# Side-chain swaps in a nanobody against a MarR family regulator

The target is a bacterial EPS-associated transcriptional regulator of the MarR family.

Target sequence: MSASAEESSLRVLRLLEKNPQLTQRELAVELGVSLGKANYCVQALLTKGFIKLQNFRGSNNKLAYAYLLTPSGIAAKSNLALSFLQIKMAEYERLRAEIELLQRETGVVALHGGVVNQMDVT

Starting nanobody (VHH): EVQLVESGGGTVQPGGSLRLSCEVSGTIPDVEGSGWDRQAPGKQRELVATIAFIGFAEYADSVKGRFAISRDKDKNTVYLEMNNLKPEDTAVYYCDVLGYESDDTDPRRSWGQGTQVTVSS

Modelled complex:
Amino acid sequence: MSASAEESSLRVLRLLEKNPQLTQRELAVELGVSLGKANYCVQALLTKGFIKLQNFRGSNNKLAYAYLLTPSGIAAKSNLALSFLQIKMAEYERLRAEIELLQRETGVVALHGGVVNQMDVT
Amino acid sequence: EVQLVESGGGTVQPGGSLRLSCEVSGTIPDVEGSGWDRQAPGKQRELVATIAFIGFAEYADSVKGRFAISRDKDKNTVYLEMNNLKPEDTAVYYCDVLGYESDDTDPRRSWGQGTQVTVSS
Repeated sequence: MSASAEESSLRVLRLLEKNPQLTQRELAVELGVSLGKANYCVQALLTKGFIKLQNFRGSNNKLAYAYLLTPSGIAAKSNLALSFLQIKMAEYERLRAEIELLQRETGVVALHGGVVNQMDVT
Repeated sequence: EVQLVESGGGTVQPGGSLRLSCEVSGTIPDVEGSGWDRQAPGKQRELVATIAFIGFAEYADSVKGRFAISRDKDKNTVYLEMNNLKPEDTAVYYCDVLGYESDDTDPRRSWGQGTQVTVSS
């Protein structure tokens, strides 16, 4: 499974856990994706049994149902978070190593809270 | 403006079947979801069934296994198929649609006028 697919699933689960009555448009906006992509993600999670519909009557501008995380959906969210964390840690280490190499090639020192201007060093 | 017109109500014997239709007119580019409520005389309005934009449905416990909600996007129509009807199903049935007037408005729920369903013993 691609990192993008895992990230999308995790983000949808987080958003629905926080706001179970998100509309399809609201979800697409929050994810920064097309409406079709958001719909596909929700449908996939429903089909896998990670979320379920439950009837819920709220205000006139809210859905008459909510997307609730199931016990397997809560477990899936945790497992996806761990998997995505591992992916991000690997990316961080790769980028850190690349920055260190560039610093040695250019003579620029890493910055913490300040600015080192290569112009000023020369 | 969105308008909803229910039809298909009527009087049936216990164990009978009815199919309610809700025709949606007006301009709504997207529908977030649709549903059916009912209200018996002297009782509060209750949610009967909903159908999400992706086609998944959910029902009140009192009607599970007997009622089926569906949507025909080509006809802009929401249906409620009611089977094995009981006297306690007697009510006015209202459909609703949660949809948008334009891309930059909040969604709004629209209700129909209601259609009477009577299950006489």

Numbering is sequential along each chain, not by an antibody scheme. The target site spans helices (including Q24, R25, V42 and L46), strands (including L53, N55, L63, Y65 and Y67) and loop residues such as T23. All structures and outcomes here are computed, not measured. Each mutant applies its swaps to the best nanobody design so far and is compared with it.

## P29D and F53W

What do P29D in CDR1 and F53W in CDR2 do?

Result: Predicted binding is improved, and both swaps are kept. F53 lies against target Q24 and N39; the larger W53 also reaches V42, Q43 and Y65 and hydrogen-bonds to Y65 and Y67. Position 29 only grazes target R25 either way. The indole offers a plausible explanation, but neither swap is tested alone.

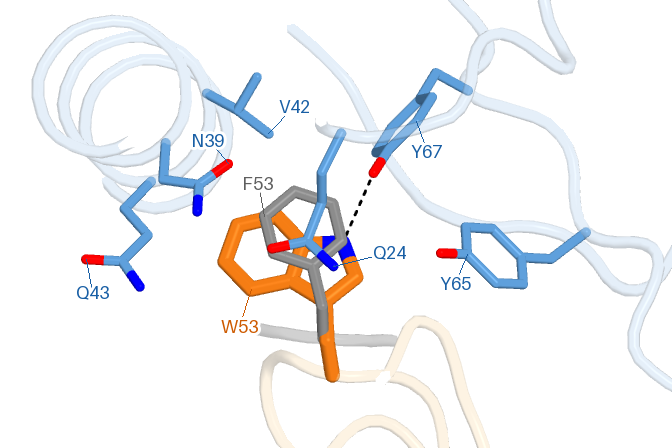
F53W, old side chain gray and new orange, with target Q24, N39, V42, Q43, Y65 and Y67 in blue. Dashes in these pictures mark polar contacts in a single prediction; the description keeps to bonds found in a majority of the models.

## W53K and E58N

How does CDR2 respond to W53K and E58N?

Result: This mutant is a far poorer predicted binder and is dropped. It has no reliable modelled pose, so only the old contacts offer clues. Flexible, charged lysine probably cannot replace W53's broad ring, and E58N shortens a side chain resting on target N55.

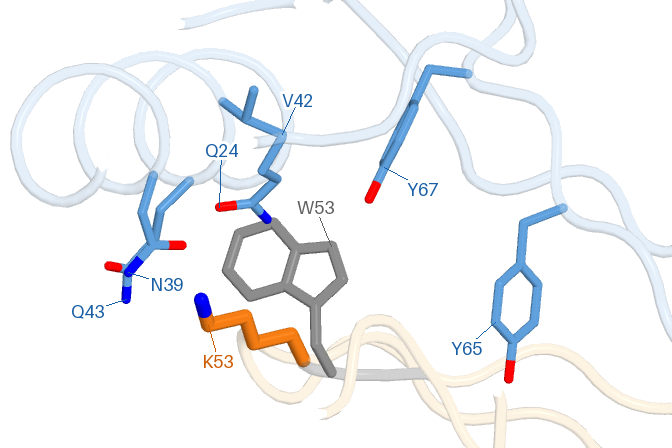
W53K with target Q24, V42, Y65 and Y67.

## E32T, G35S, I54H and S102R

What follows from E32T, G35S, I54H and S102R, spread over all three CDRs?

Result: The set is expected to hurt greatly and is discarded. No dependable complex emerges. Threonine may be too short for E32's hydrogen bonds to target Q24 and Y65, and histidine too polar for I54's place against target L46 and L53. Beforehand, S102's backbone bonds to target R25, while G35 has no lasting contact.

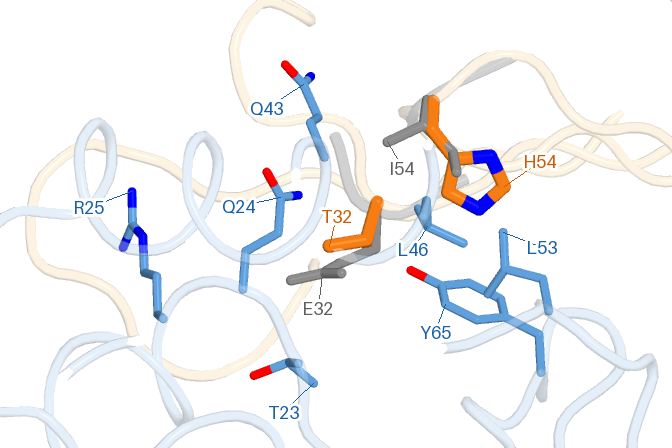
I54H and E32T, overlaid on the earlier pose, with target Q24, L46, L53 and Y65.

## S34R and W53S

How do S34R in CDR1 and W53S in CDR2 fare?

Result: Predicted binding is sharply reduced, and neither swap stays. The mutant's placement is uncertain. Serine likely leaves W53's space by target V42 and Y65 unfilled, while arginine adds bulk and charge where S34 makes no regular contact.

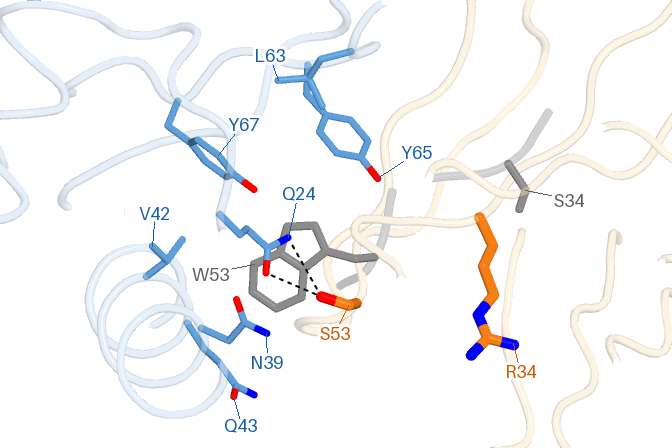
W53S and S34R with target Q24, V42, L63 and Y65.

## V31I and Y100K

What is the effect of V31I in CDR1 with Y100K in CDR3?

Result: The pair is predicted to weaken binding greatly and is rejected. No trustworthy pose is found. V31 bonds to target Q24 through its backbone, which isoleucine could in principle preserve. Y100 hydrogen-bonds to target T23 and leans on R25, a double role that lysine may not fill.

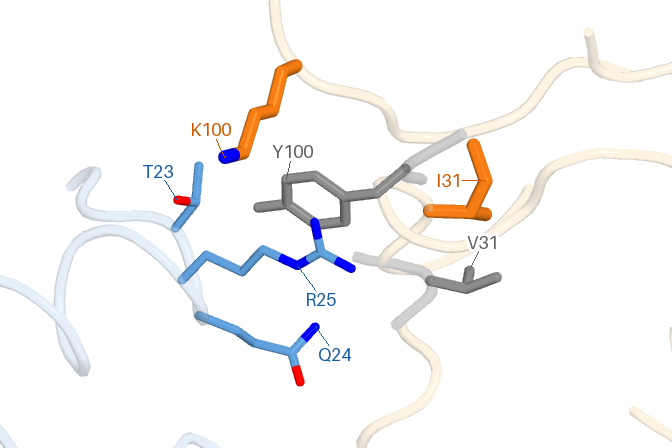
Y100K and V31I, overlaid on the earlier pose, with target T23, Q24 and R25.

## D30W and G33S

What happens with D30W and G33S in CDR1?

Result: Predicted binding is much reduced, so both are dropped. The new contacts are uncertain, but tryptophan cannot reproduce D30's salt bridge to target R25. G33 has no stable target contact, though a side chain there might alter the loop.

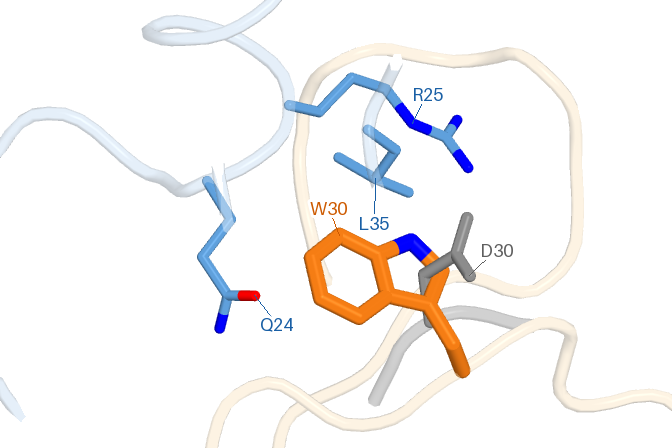
D30W with target Q24, R25 and L35.

## D29P and Y100R

Does D29P in CDR1 with Y100R in CDR3 help or hurt?

Result: The pair is expected to hurt and is not kept. R100 forms a salt bridge with target E26 and bonds to Q21's backbone, replacing Y100's hydrogen bond to target T23. Position 29 still just brushes target R25. The pose shifts, and binder D30 and V31 lose their backbone bonds to target Q24, which may outweigh the gains.

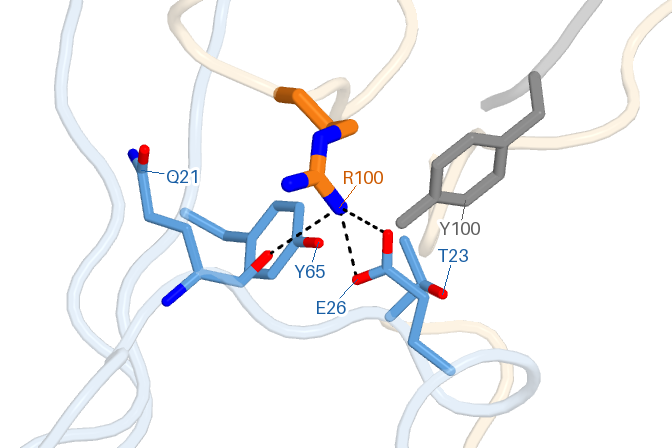
Y100R, with the old binder overlaid on the new pose, beside target Q21, T23, E26 and Y65.

## W53I, D96W, D103Y and T105N

How does W53I in CDR2 fare alongside D96W, D103Y and T105N in CDR3?

Result: The mutant is a much poorer predicted binder and is set aside. It cannot be placed reliably. Isoleucine is hydrophobic but lacks W53's reach and side-chain hydrogen bonding. T105's packing against target R25 and E26 may also suffer, whereas D96 and D103 have little contact to lose.

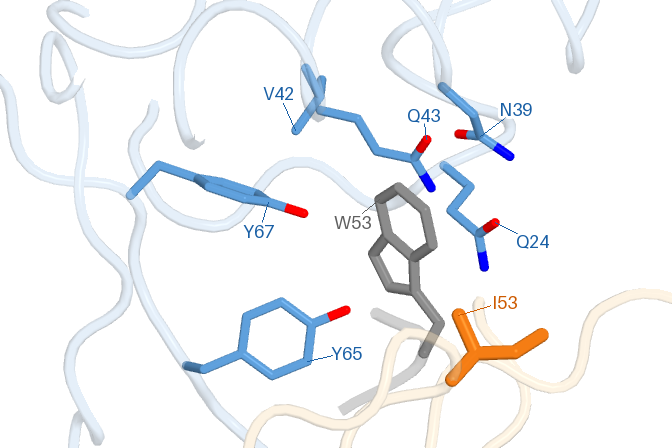
W53I, overlaid on the earlier pose, with target Q24, V42, Y65 and Y67.

## A52S and I54P

What do A52S and I54P do in CDR2?

Result: They are predicted to strengthen binding and join the best design so far. S52 keeps alanine's contact with target Y65 and adds L53. P54, like isoleucine, sits against target L46 and L53, while binder F56 gains contact with L46 and a backbone bond to target N55. Proline may steady the loop while suiting this nonpolar patch, though its contribution is not isolated.

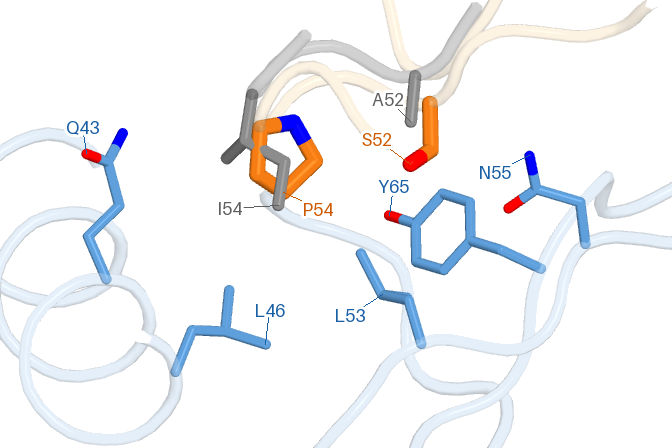
I54P and A52S with target L46, L53, N55 and Y65.

## V31G, E32F, D96N and D103G

What comes of V31G and E32F in CDR1 plus D96N and D103G in CDR3?

Result: Predicted binding is greatly reduced, and none is retained. The pose is unresolved. Phenylalanine cannot make E32's side-chain hydrogen bonds to target Q24 and Y65, and G31 may loosen the loop. The two aspartates contribute little direct contact beforehand.

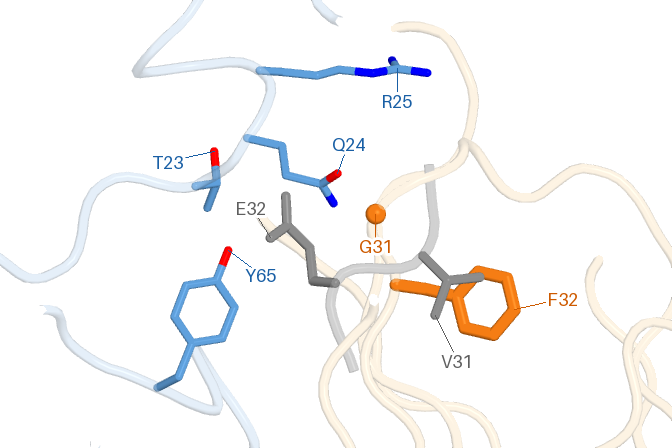
E32F and V31G, overlaid on the earlier pose, with target T23, Q24, R25 and Y65.

## L98N and G99A

How does CDR3 take L98N and G99A?

Result: The pair is expected to hurt badly and is discarded. Before and after, position 98 only skims target L63 and position 99 has no persistent contact. Elsewhere, binder D30 loses contacts with target Q24 and L35, and binder E32 its hydrogen bond to target Y65. Other contacts form, including a salt bridge from binder D29 to target R25, so the cause is unclear and may be indirect.

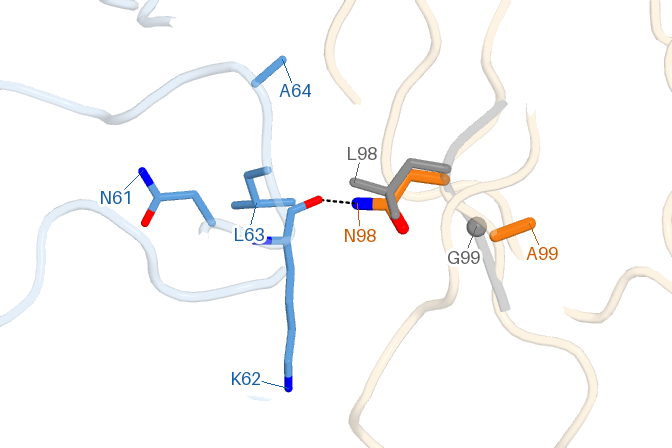
L98N and G99A with target N61, K62, L63 and A64.

## F56R and P107D

What do F56R in CDR2 and P107D in CDR3 change?

Result: They are predicted to weaken binding severely and are dropped. No credible pose emerges. F56 covers target L46 and L53, and P107 rests on target T23; charges probably suit these packing roles poorly.

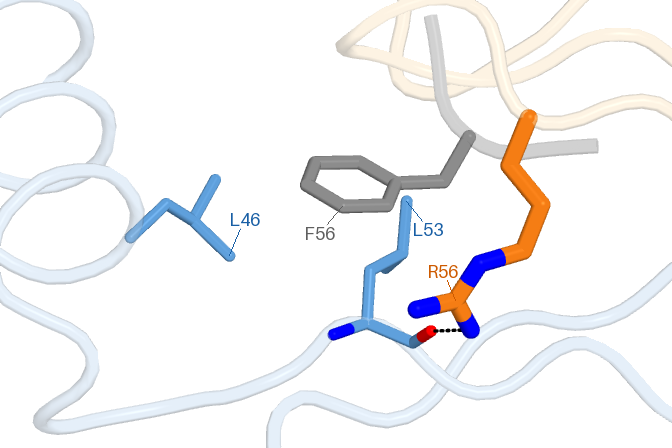
F56R with target L46 and L53.

## A57N and D103Y

How do A57N in CDR2 and D103Y in CDR3 perform?

Result: This is a far poorer predicted binder, so neither stays. Position 57 loses its faint contact with target N55, and position 103 remains at the fringe of target R25. Binder F56 loses its backbone bond to target N55, and framework L47 its contact with target R57. These modest changes do not fully explain the drop.

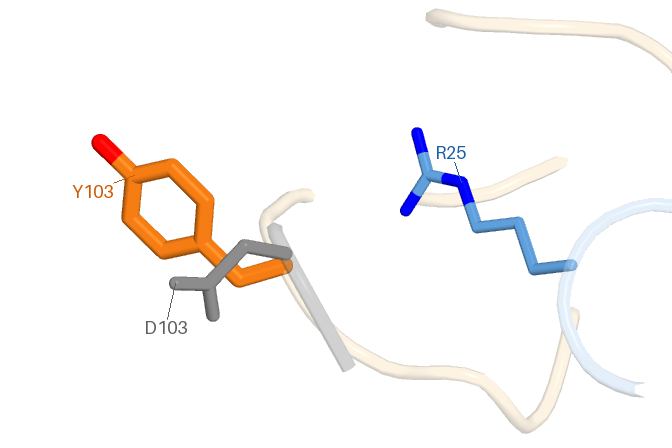
D103Y with target R25.

## E32F and R109L

What happens when E32F in CDR1 accompanies R109L in CDR3?

Result: Predicted binding is steeply reduced, and the pair is rejected. The complex cannot be modelled with confidence. R109 scarcely meets target N61 and K62, so losing E32's hydrogen bonds is a plausible, though unisolated, cause.

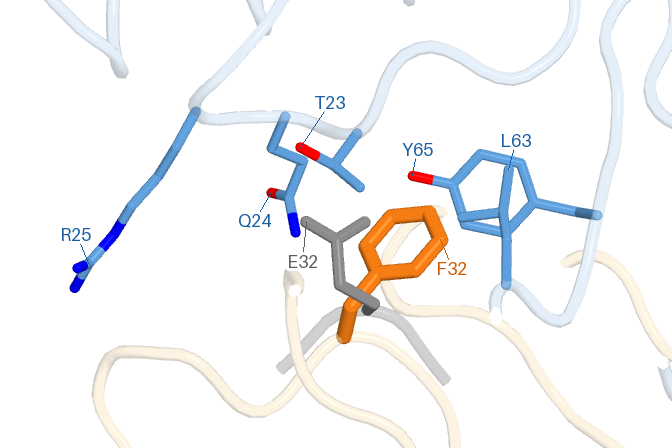
E32F, overlaid on the earlier pose, with target T23, Q24 and Y65.

## G33A, F56V, A57T and L98N

What do G33A, F56V, A57T and L98N do across the three CDRs?

Result: Together they are expected to help, and all are kept. A33 gains contact with target L63. Where L98 only grazes that residue, N98 packs against target K62 and L63 and bonds to L63's backbone. V56 gives up target L46 but keeps L53 and the backbone bond to N55, which position 57 still only brushes. L98N also appears with G99A in a far poorer predicted binder, so its companions seem to matter.

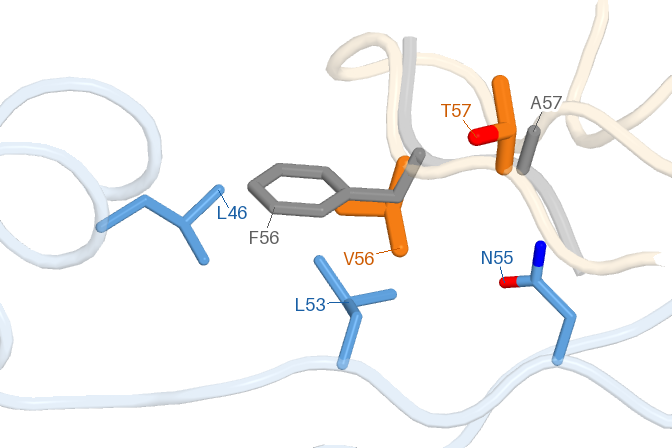
F56V and A57T with target L46, L53 and N55.

## What this target wants

The best design overall carries P29D, G33A, A52S, F53W, I54P, F56V, A57T and L98N. It is a far better predicted binder than the start, with a confidently modelled interface.

Its sequence: EVQLVESGGGTVQPGGSLRLSCEVSGTIDDVEASGWDRQAPGKQRELVATISWPGVTEYADSVKGRFAISRDKDKNTVYLEMNNLKPEDTAVYYCDVNGYESDDTDPRRSWGQGTQVTVSS

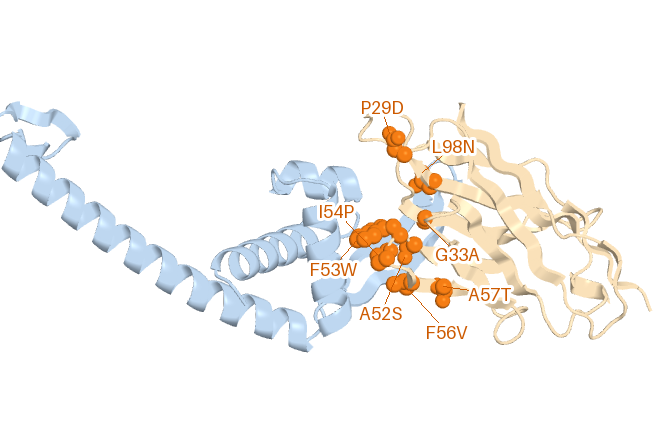
The whole final complex, target pale blue and binder pale orange, with side chains that differ from the start as orange spheres.

In CDR2, the predictions favor tryptophan at 53, bridging the target's helices and Y65 and Y67, with nonpolar residues at 54 and 56 against target L53. In CDR1, they favor aspartates at 29 and 30 facing target R25, and glutamate at 32 bonding to target Q24 and Y65. Binder Y100 engages target T23 and R25, while small A33 and polar N98 meet target L63.

Because swaps always come in groups, the warnings are inferences. The predictions disfavor removing the ring at binder 53 or 100, losing the acid at 30 or 32, placing charge at 56 or 107, and disturbing the backbone bonds to target Q24 and N55.